The target is protein p60, with the sequence: MYGATGPYAFDCSGFTGYIYKKGASVSLPRTAQAQYNALDHVSYKNIKKGDLVFFGGSKASISHVGMYIGNGKMIDAQNRGVVREAVHAPWWHAVGYARVADAD

The starting minibinder has the sequence: QKKKKKKKKKKEEKLFYKILEFLAKLVQSPDPEQRNLGKVTLTAIVVNMSDEEFEEVKDYLKPYYDELKKARRKEKEKQ

Modelled complex:
Amino acid sequence: MYGATGPYAFDCSGFTGYIYKKGASVSLPRTAQAQYNALDHVSYKNIKKGDLVFFGGSKASISHVGMYIGNGKMIDAQNRGVVREAVHAPWWHAVGYARVADAD
Amino acid sequence: QKKKKKKKKKKEEKLFYKILEFLAKLVQSPDPEQRNLGKVTLTAIVVNMSDEEFEEVKDYLKPYYDELKKARRKEKEKQ
Repeated sequence: MYGATGPYAFDCSGFTGYIYKKGASVSLPRTAQAQYNALDHVSYKNIKKGDLVFFGGSKASISHVGMYIGNGKMIDAQNRGVVREAVHAPWWHAVGYARVADAD
Repeated sequence: QKKKKKKKKKKEEKLFYKILEFLAKLVQSPDPEQRNLGKVTLTAIVVNMSDEEFEEVKDYLKPYYDELKKARRKEKEKQ
């Protein structure tokens, strides 16, 4: 399904890019690492719905991204589709957070 | 104070609510894959909302609100 008119087999950063481009008219970089690098960083203490949550070995080796939806949860694209996951779990720790700015 | 805080919260999360509105429009798409994406994603989001939050976004969800309400209730009953 990759590259078809139905972009419904997303990788993680393809999903965040799609919903922000189509839903909010904001273009994000293609990869999770580039999204983290390009956006203003926020702390989890100040996180808001719509902020992006990043995972990986470090801030320099990001491999996954999702969108925060409140109450300690995010949505992200996995192999089986879009799912809701806890931001913090015993097997998985976010390494950073970023906020998408409304373009002036 | 509570009303003022809710208004500030919505302003600070403007893009999130724009995305919700987009997902609700996807539910009406002629493309069944787009409809499924909208339904799955919106359901995941609204199940996570409090009852108050869900009522506050009703206008963004309007064409699909009743179906989302049923789906949300079913997911909350899973323990």

All structures and binding outcomes here are computed predictions, and none has been checked by experiment.

## Round 1: K18R/V40T

Against the starting design, our first template, K18R/V40T is predicted to leave binding about the same. In the binder's first helix, Lys18 rests against target Ala24, whereas Arg18 forms a salt bridge with target Asp102. Trading one contact for another may explain the tie. In the second helix, position 40 only grazes target Val82 as either valine or threonine. The template, meaning the best design so far, stays as it is.

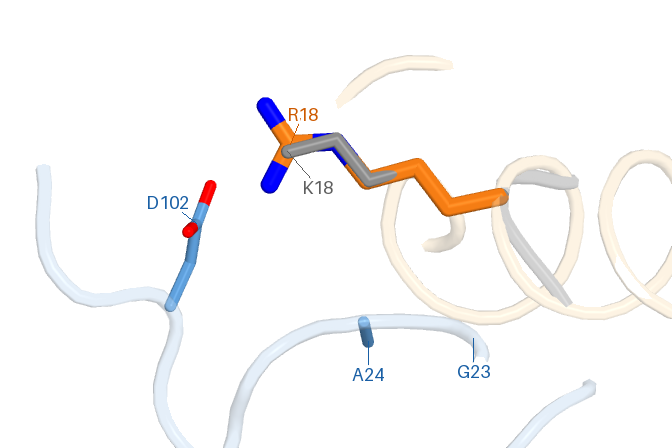
K18R near target Gly23, Ala24 and Asp102, with the old side chain gray, the new one orange and target residues blue. Each close-up shows one of several predicted models, with close polar atoms joined by dashes; the text goes by what most predictions agree on, which may be fewer bonds.

## Round 2: K9R/K18T

The binder with K9R/K18T is predicted to roughly match the template. Arginine keeps binder position 9 positive, so its likely repulsion with target Lys49 remains. The shorter Thr18 only brushes target Gly23 and Ala24, and binder Ile19 loses its packing against target Met67. Neither mutation is kept.

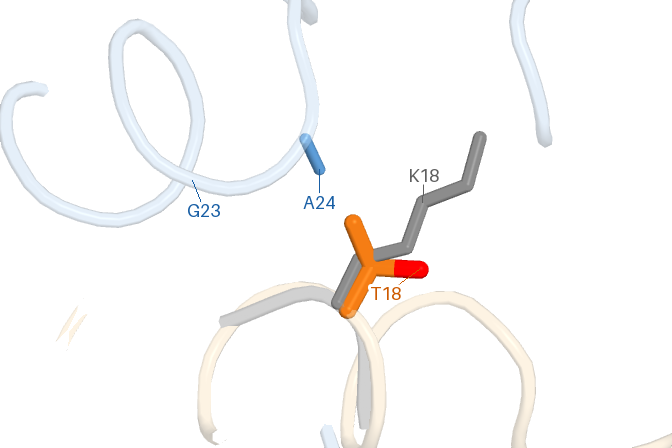
K18T beside target Gly23 and Ala24.

## Round 3: I19L/V40F

Set against the template, the I19L/V40F variant shows inferior predicted binding. Binder Leu19 meets the same target residues as isoleucine does: Ile19, Tyr20, Gly23 and Met67. The bulky Phe40 finds no stable partner, while binder Phe16 loses target Ile69 and binder Thr41 loses target Val82. Either change of shape could disturb the neighboring packing, and both are dropped.

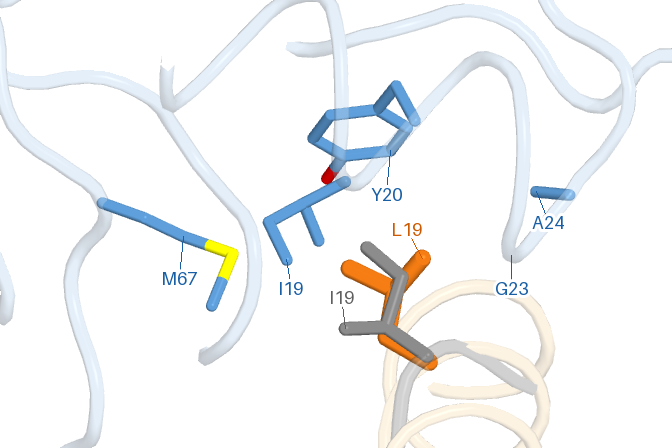
I19L among target Ile19, Tyr20, Gly23, Ala24 and Met67.

## Round 4: E12P/I45L

For E12P/I45L, predicted affinity is about level with the template's. Binder Pro12 lies against target Lys48, replacing the salt bridge made by Glu12. In the second helix, Leu45 preserves the hydrophobic contacts with target Ile69 and Ile75, although binder Ala44 loses its backbone hydrogen bond to target Arg84. The contacts do not explain why these losses cost so little. The template stands.

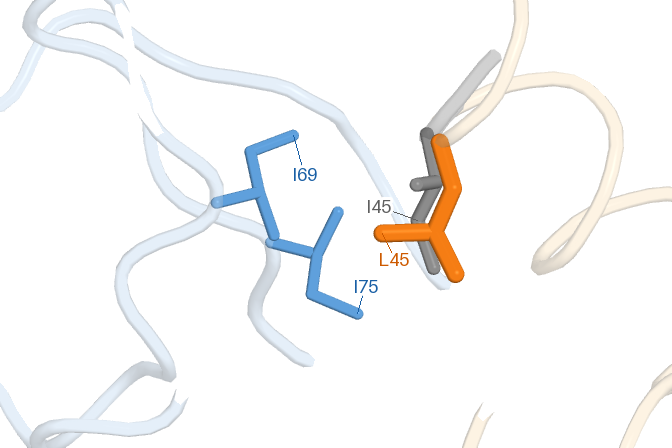
I45L against target Ile69 and Ile75.

## Round 5: A44L/E75F

Judged against the template, A44L/E75F confers improved predicted binding. Binder Ala44 offers only a backbone hydrogen bond to target Arg84. Leu44 keeps that bond and lays its larger side chain along the target strand at Val82, Val83 and Arg84, though binder Thr41 loosens from Val82.

In the binder's fourth helix, Glu75 has no lasting contact, and Phe75 just reaches target Arg84. Burying more nonpolar surface plausibly explains the gain, but the two mutations are not tested separately. Both enter the template.

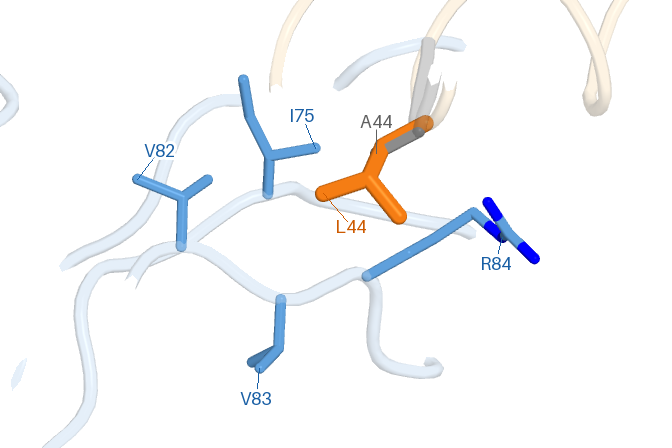
A44L with target Ile75, Val82, Val83 and Arg84.

## Round 6: F16Y/I19Y

Against the new template, F16Y/I19Y is predicted to make a far poorer binder. Binder Phe16 spans target Lys49, Gly50, Met67 and Ile69, but Tyr16 retains only Lys49. Binder Tyr19 holds target Ile19 and Met67 while giving up Tyr20 and Gly23.

The disruption spreads: binder Glu13 and Leu44 lose hydrogen bonds, and binder Leu15 leaves target Ala24. This largely nonpolar patch may have little room for extra bulk or for hydroxyl groups, which are costly to bury without a partner. The pair is discarded.

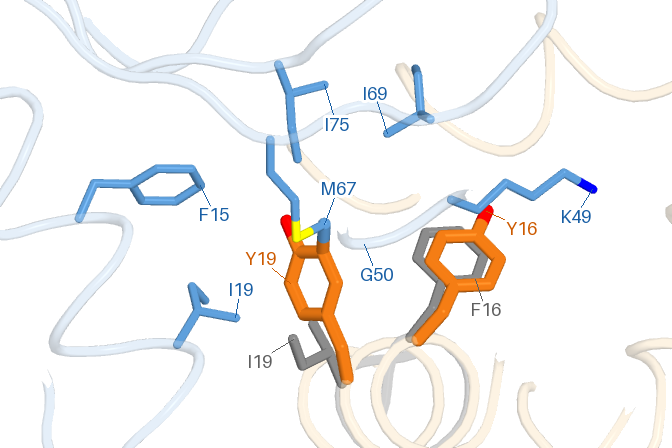
F16Y and I19Y among target Phe15, Ile19, Lys49, Gly50, Met67, Ile69 and Ile75.

## Round 7: F22Q/Q34V

The binder with F22Q/Q34V is predicted to underperform the template. The ring of binder Phe22 covers Tyr18, Lys22 and Gly23 on a target helix, whereas the polar Gln22 reaches only Gly23. Binder Gln34 packs and hydrogen-bonds with target Tyr8, but Val34 merely skims target Tyr18. Binder Lys18, Ile19 and Leu44 also lose contacts. Either mutation could be responsible, and neither is kept.

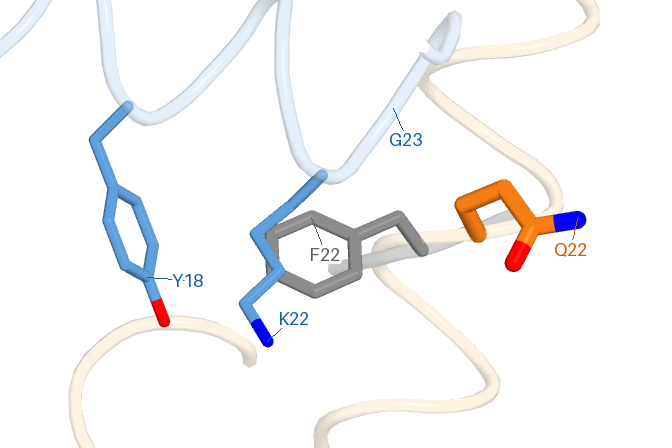
F22Q facing target Tyr18, Lys22 and Gly23.

## Round 8: L26W/I45R

Set against the template, L26W/I45R has far inferior predicted binding. The variant cannot be placed reliably on the target, so its contacts are unknown. In the template, binder Leu26 lightly touches target Tyr18, and binder Ile45 sits on target Ile69 and Ile75. A charge would plausibly suit that hydrophobic site poorly, but the large tryptophan could also interfere. The template is retained.

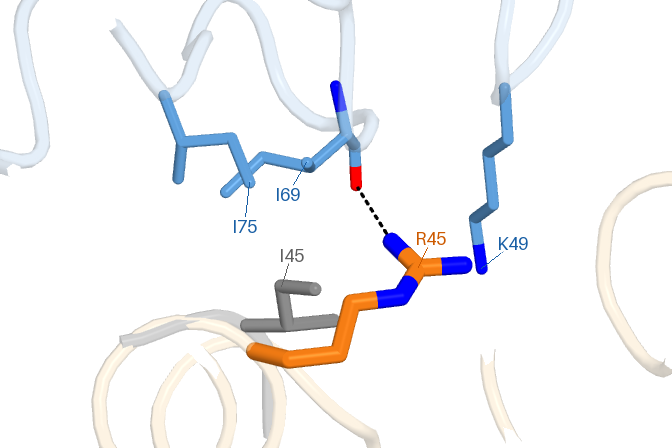
I45R with target Lys49, Ile69 and Ile75.

## Round 9: E12G/M49G

For E12G/M49G, the prediction is a loss of affinity. Binder Glu12 only grazes target Lys48 in this template, as the binder's loop residue Met49 does target Asn71. The glycines make similarly faint contacts, and binder Glu33 loses its packing against target Tyr8. Direct contacts explain little here, though glycine's flexibility may destabilize the binder's fold. Both mutations are dropped.

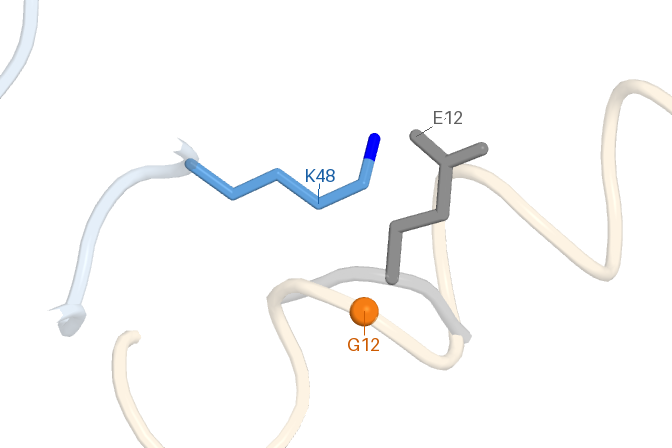
E12G beside target Lys48.

## Round 10: E13Y/T41S

Judged against the template, E13Y/T41S is predicted to improve binding. Binder Glu13 lies against target Lys49 and hydrogen-bonds to its backbone. Tyr13 gives up that bond but packs against both Lys48 and Lys49 in this target loop, whose long hydrocarbon stems can suit an aromatic ring.

Binder Ser41, like the threonine it replaces, makes only glancing contact. Nearby, binder Leu44 gains target Ile75, perhaps because serine leaves more room, while binder Ile19 loses target Gly23. The gain belongs to the pair, and both join the template.

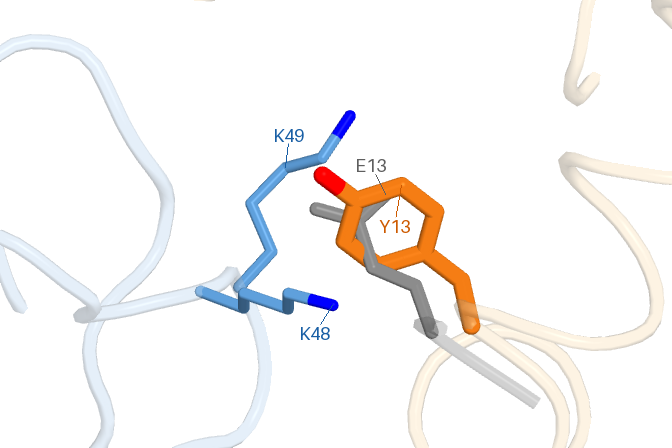
E13Y alongside target Lys48 and Lys49.

## Round 11: K18R/Q34E

Against the updated template, K18R/Q34E is predicted to leave binding essentially unchanged. Binder Arg18 keeps the contact with target Ala24 and adds a salt bridge to target Asp104. Surface salt bridges compete with water, which may limit the benefit. Binder position 34 is marginal both before and after, with Glu34 just brushing target Tyr18. Neither mutation is adopted.

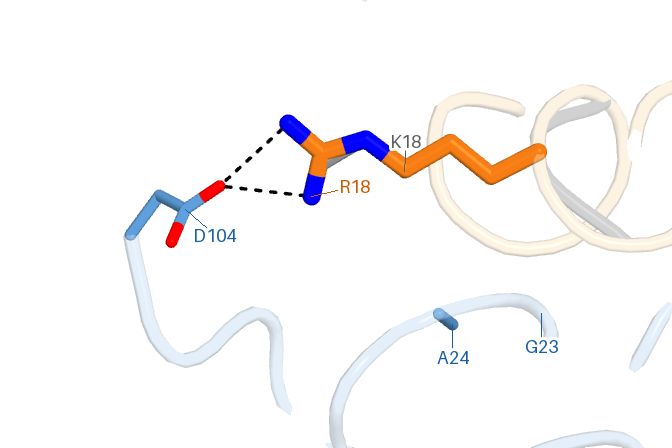
K18R near target Gly23, Ala24 and Asp104.

## Round 12: Y13E/F75E

The binder with Y13E/F75E, which restores two starting residues, is predicted to fall short of the template. Where binder Tyr13 lies along target Lys48 and Lys49, Glu13 scarcely reaches Lys48. Binder Glu75 loses the faint contact with target Arg84, and binder Glu12 stops packing against Lys48. At least one of the two aromatic residues seems useful, and the template keeps both.

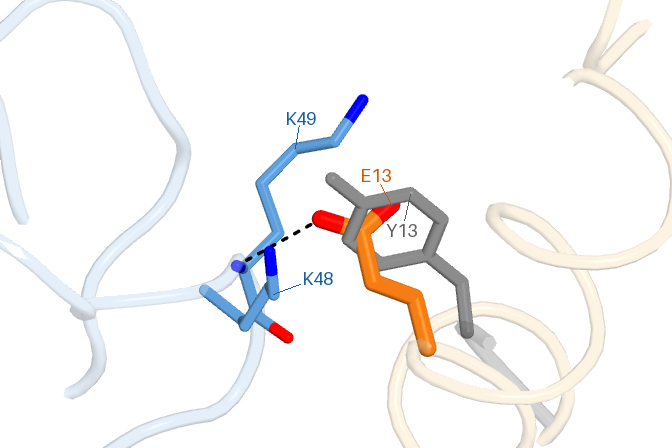
Y13E beside target Lys48 and Lys49.

## Round 13: K9A/K18R

Set against the template, K9A/K18R is practically indistinguishable in predicted binding. Binder position 9 has no persistent target contact as either lysine or alanine. Binder Arg18 exchanges packing against target Ala24 for a light touch on Gly23, which binder Ile19 also regains. These look like small adjustments, and the template stays.

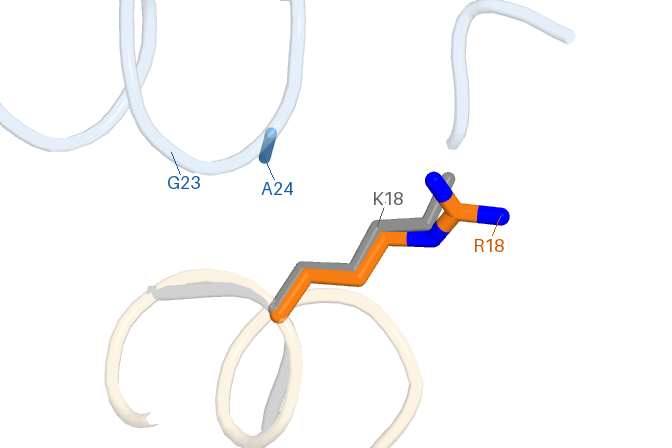
K18R next to target Gly23 and Ala24.

## Round 14: L15A/L20I

For L15A/L20I, predicted affinity falls. Binder Leu15 nestles among target Tyr20, Ala24, Val100 and Asp102, whereas the small Ala15 hardly reaches the first two. Binder Lys14 also loses its salt bridge to Asp102, although binder Glu33 gains target Pro7. Binder position 20 makes no stable target contact in either form. Lost packing is a plausible cause, but an indirect effect of Ile20 remains possible. The pair is dropped.

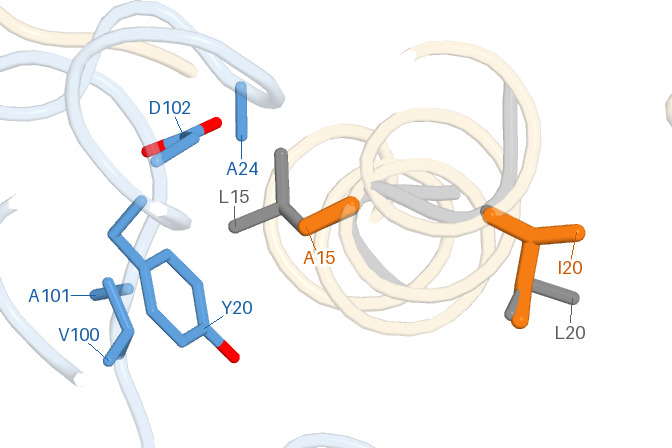
L15A and L20I with target Tyr20, Ala24, Val100, Ala101 and Asp102.

## Round 15: L15A/K18R

Judged against the template, L15A/K18R confers diminished predicted binding. Binder Ala15 retains only target Tyr20, and binder Arg18 slips from target Ala24 to graze Gly23. Binder Glu12, Tyr13 and Lys14 lose contacts too. Both variants carrying L15A fare worse, which fits a need for hydrophobic bulk there, although the mutation is never tested alone. The template is unchanged.

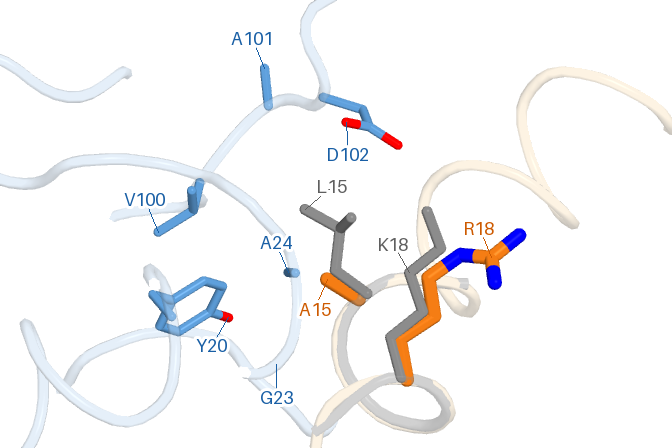
L15A and K18R with target Tyr20, Gly23, Ala24, Val100, Ala101 and Asp102.

## Round 16: K18R/E53Y

Against the template, K18R/E53Y is predicted to make a poorer binder. Binder Arg18 keeps its contact with target Ala24. In the binder's third helix, Tyr53 rests against target Lys49 but cannot form the salt bridge that Glu53 makes. Binder Glu12 loses its bridge to target Lys48, and binder Tyr13 and Lys14 lose packing. Weaker charge pairing with the target's lysine loop may explain the result. Neither mutation is kept.

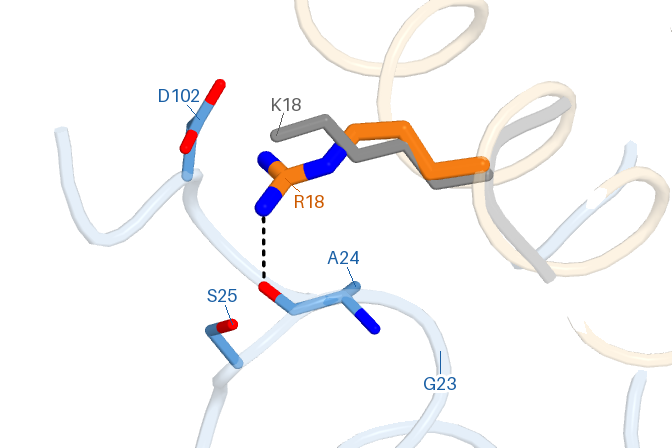
K18R near target Gly23, Ala24, Ser25 and Asp102.

## What the predictions favor

The best design is the template from round 10. It carries E13Y/T41S/A44L/E75F and is predicted to bind far better than the starting design.

Its sequence is: QKKKKKKKKKKEYKLFYKILEFLAKLVQSPDPEQRNLGKVSLTLIVVNMSDEEFEEVKDYLKPYYDELKKARRKFKEKQ

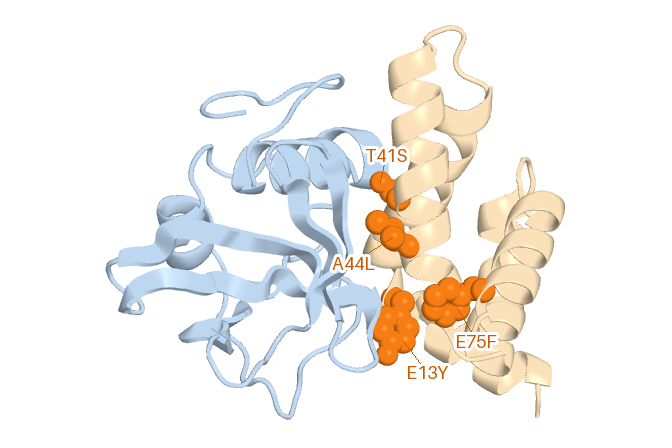
The whole final complex, with the target pale blue, the binder pale orange and side chains that differ from the start as orange spheres.

On the binder's first helix, the predictions favor a hydrophobic face of Leu15, Phe16, Ile19 and Phe22, covering the target helix around Tyr18 to Ala24 and reaching Met67 and Val100. On the second helix, Leu37 meets target Phe10 and Tyr18, while the aliphatic Leu44 and Ile45 cover the target strands at Ile69, Ile75 and Val82 to Arg84. Binder Asn48, never varied, adds hydrogen bonds to the backbone of target Ile69 and Gly70.

Around these patches, the favored design pairs acidic Glu12 and Glu53 with target Lys48 and Lys49, lays the aromatic Tyr13 across both lysines, and pairs its own Lys14 with target Asp102. Binder positions 9 and 18 appear tolerant, and new salt bridges from position 18 bring no evident gain.

Because mutations come in pairs, what to avoid is an inference. The predictions disfavor variants that shrink binder Leu15, put tyrosines at 16 and 19, make 22 polar, put a charge at 45, introduce glycines at 12 and 49, or remove the acid at 53.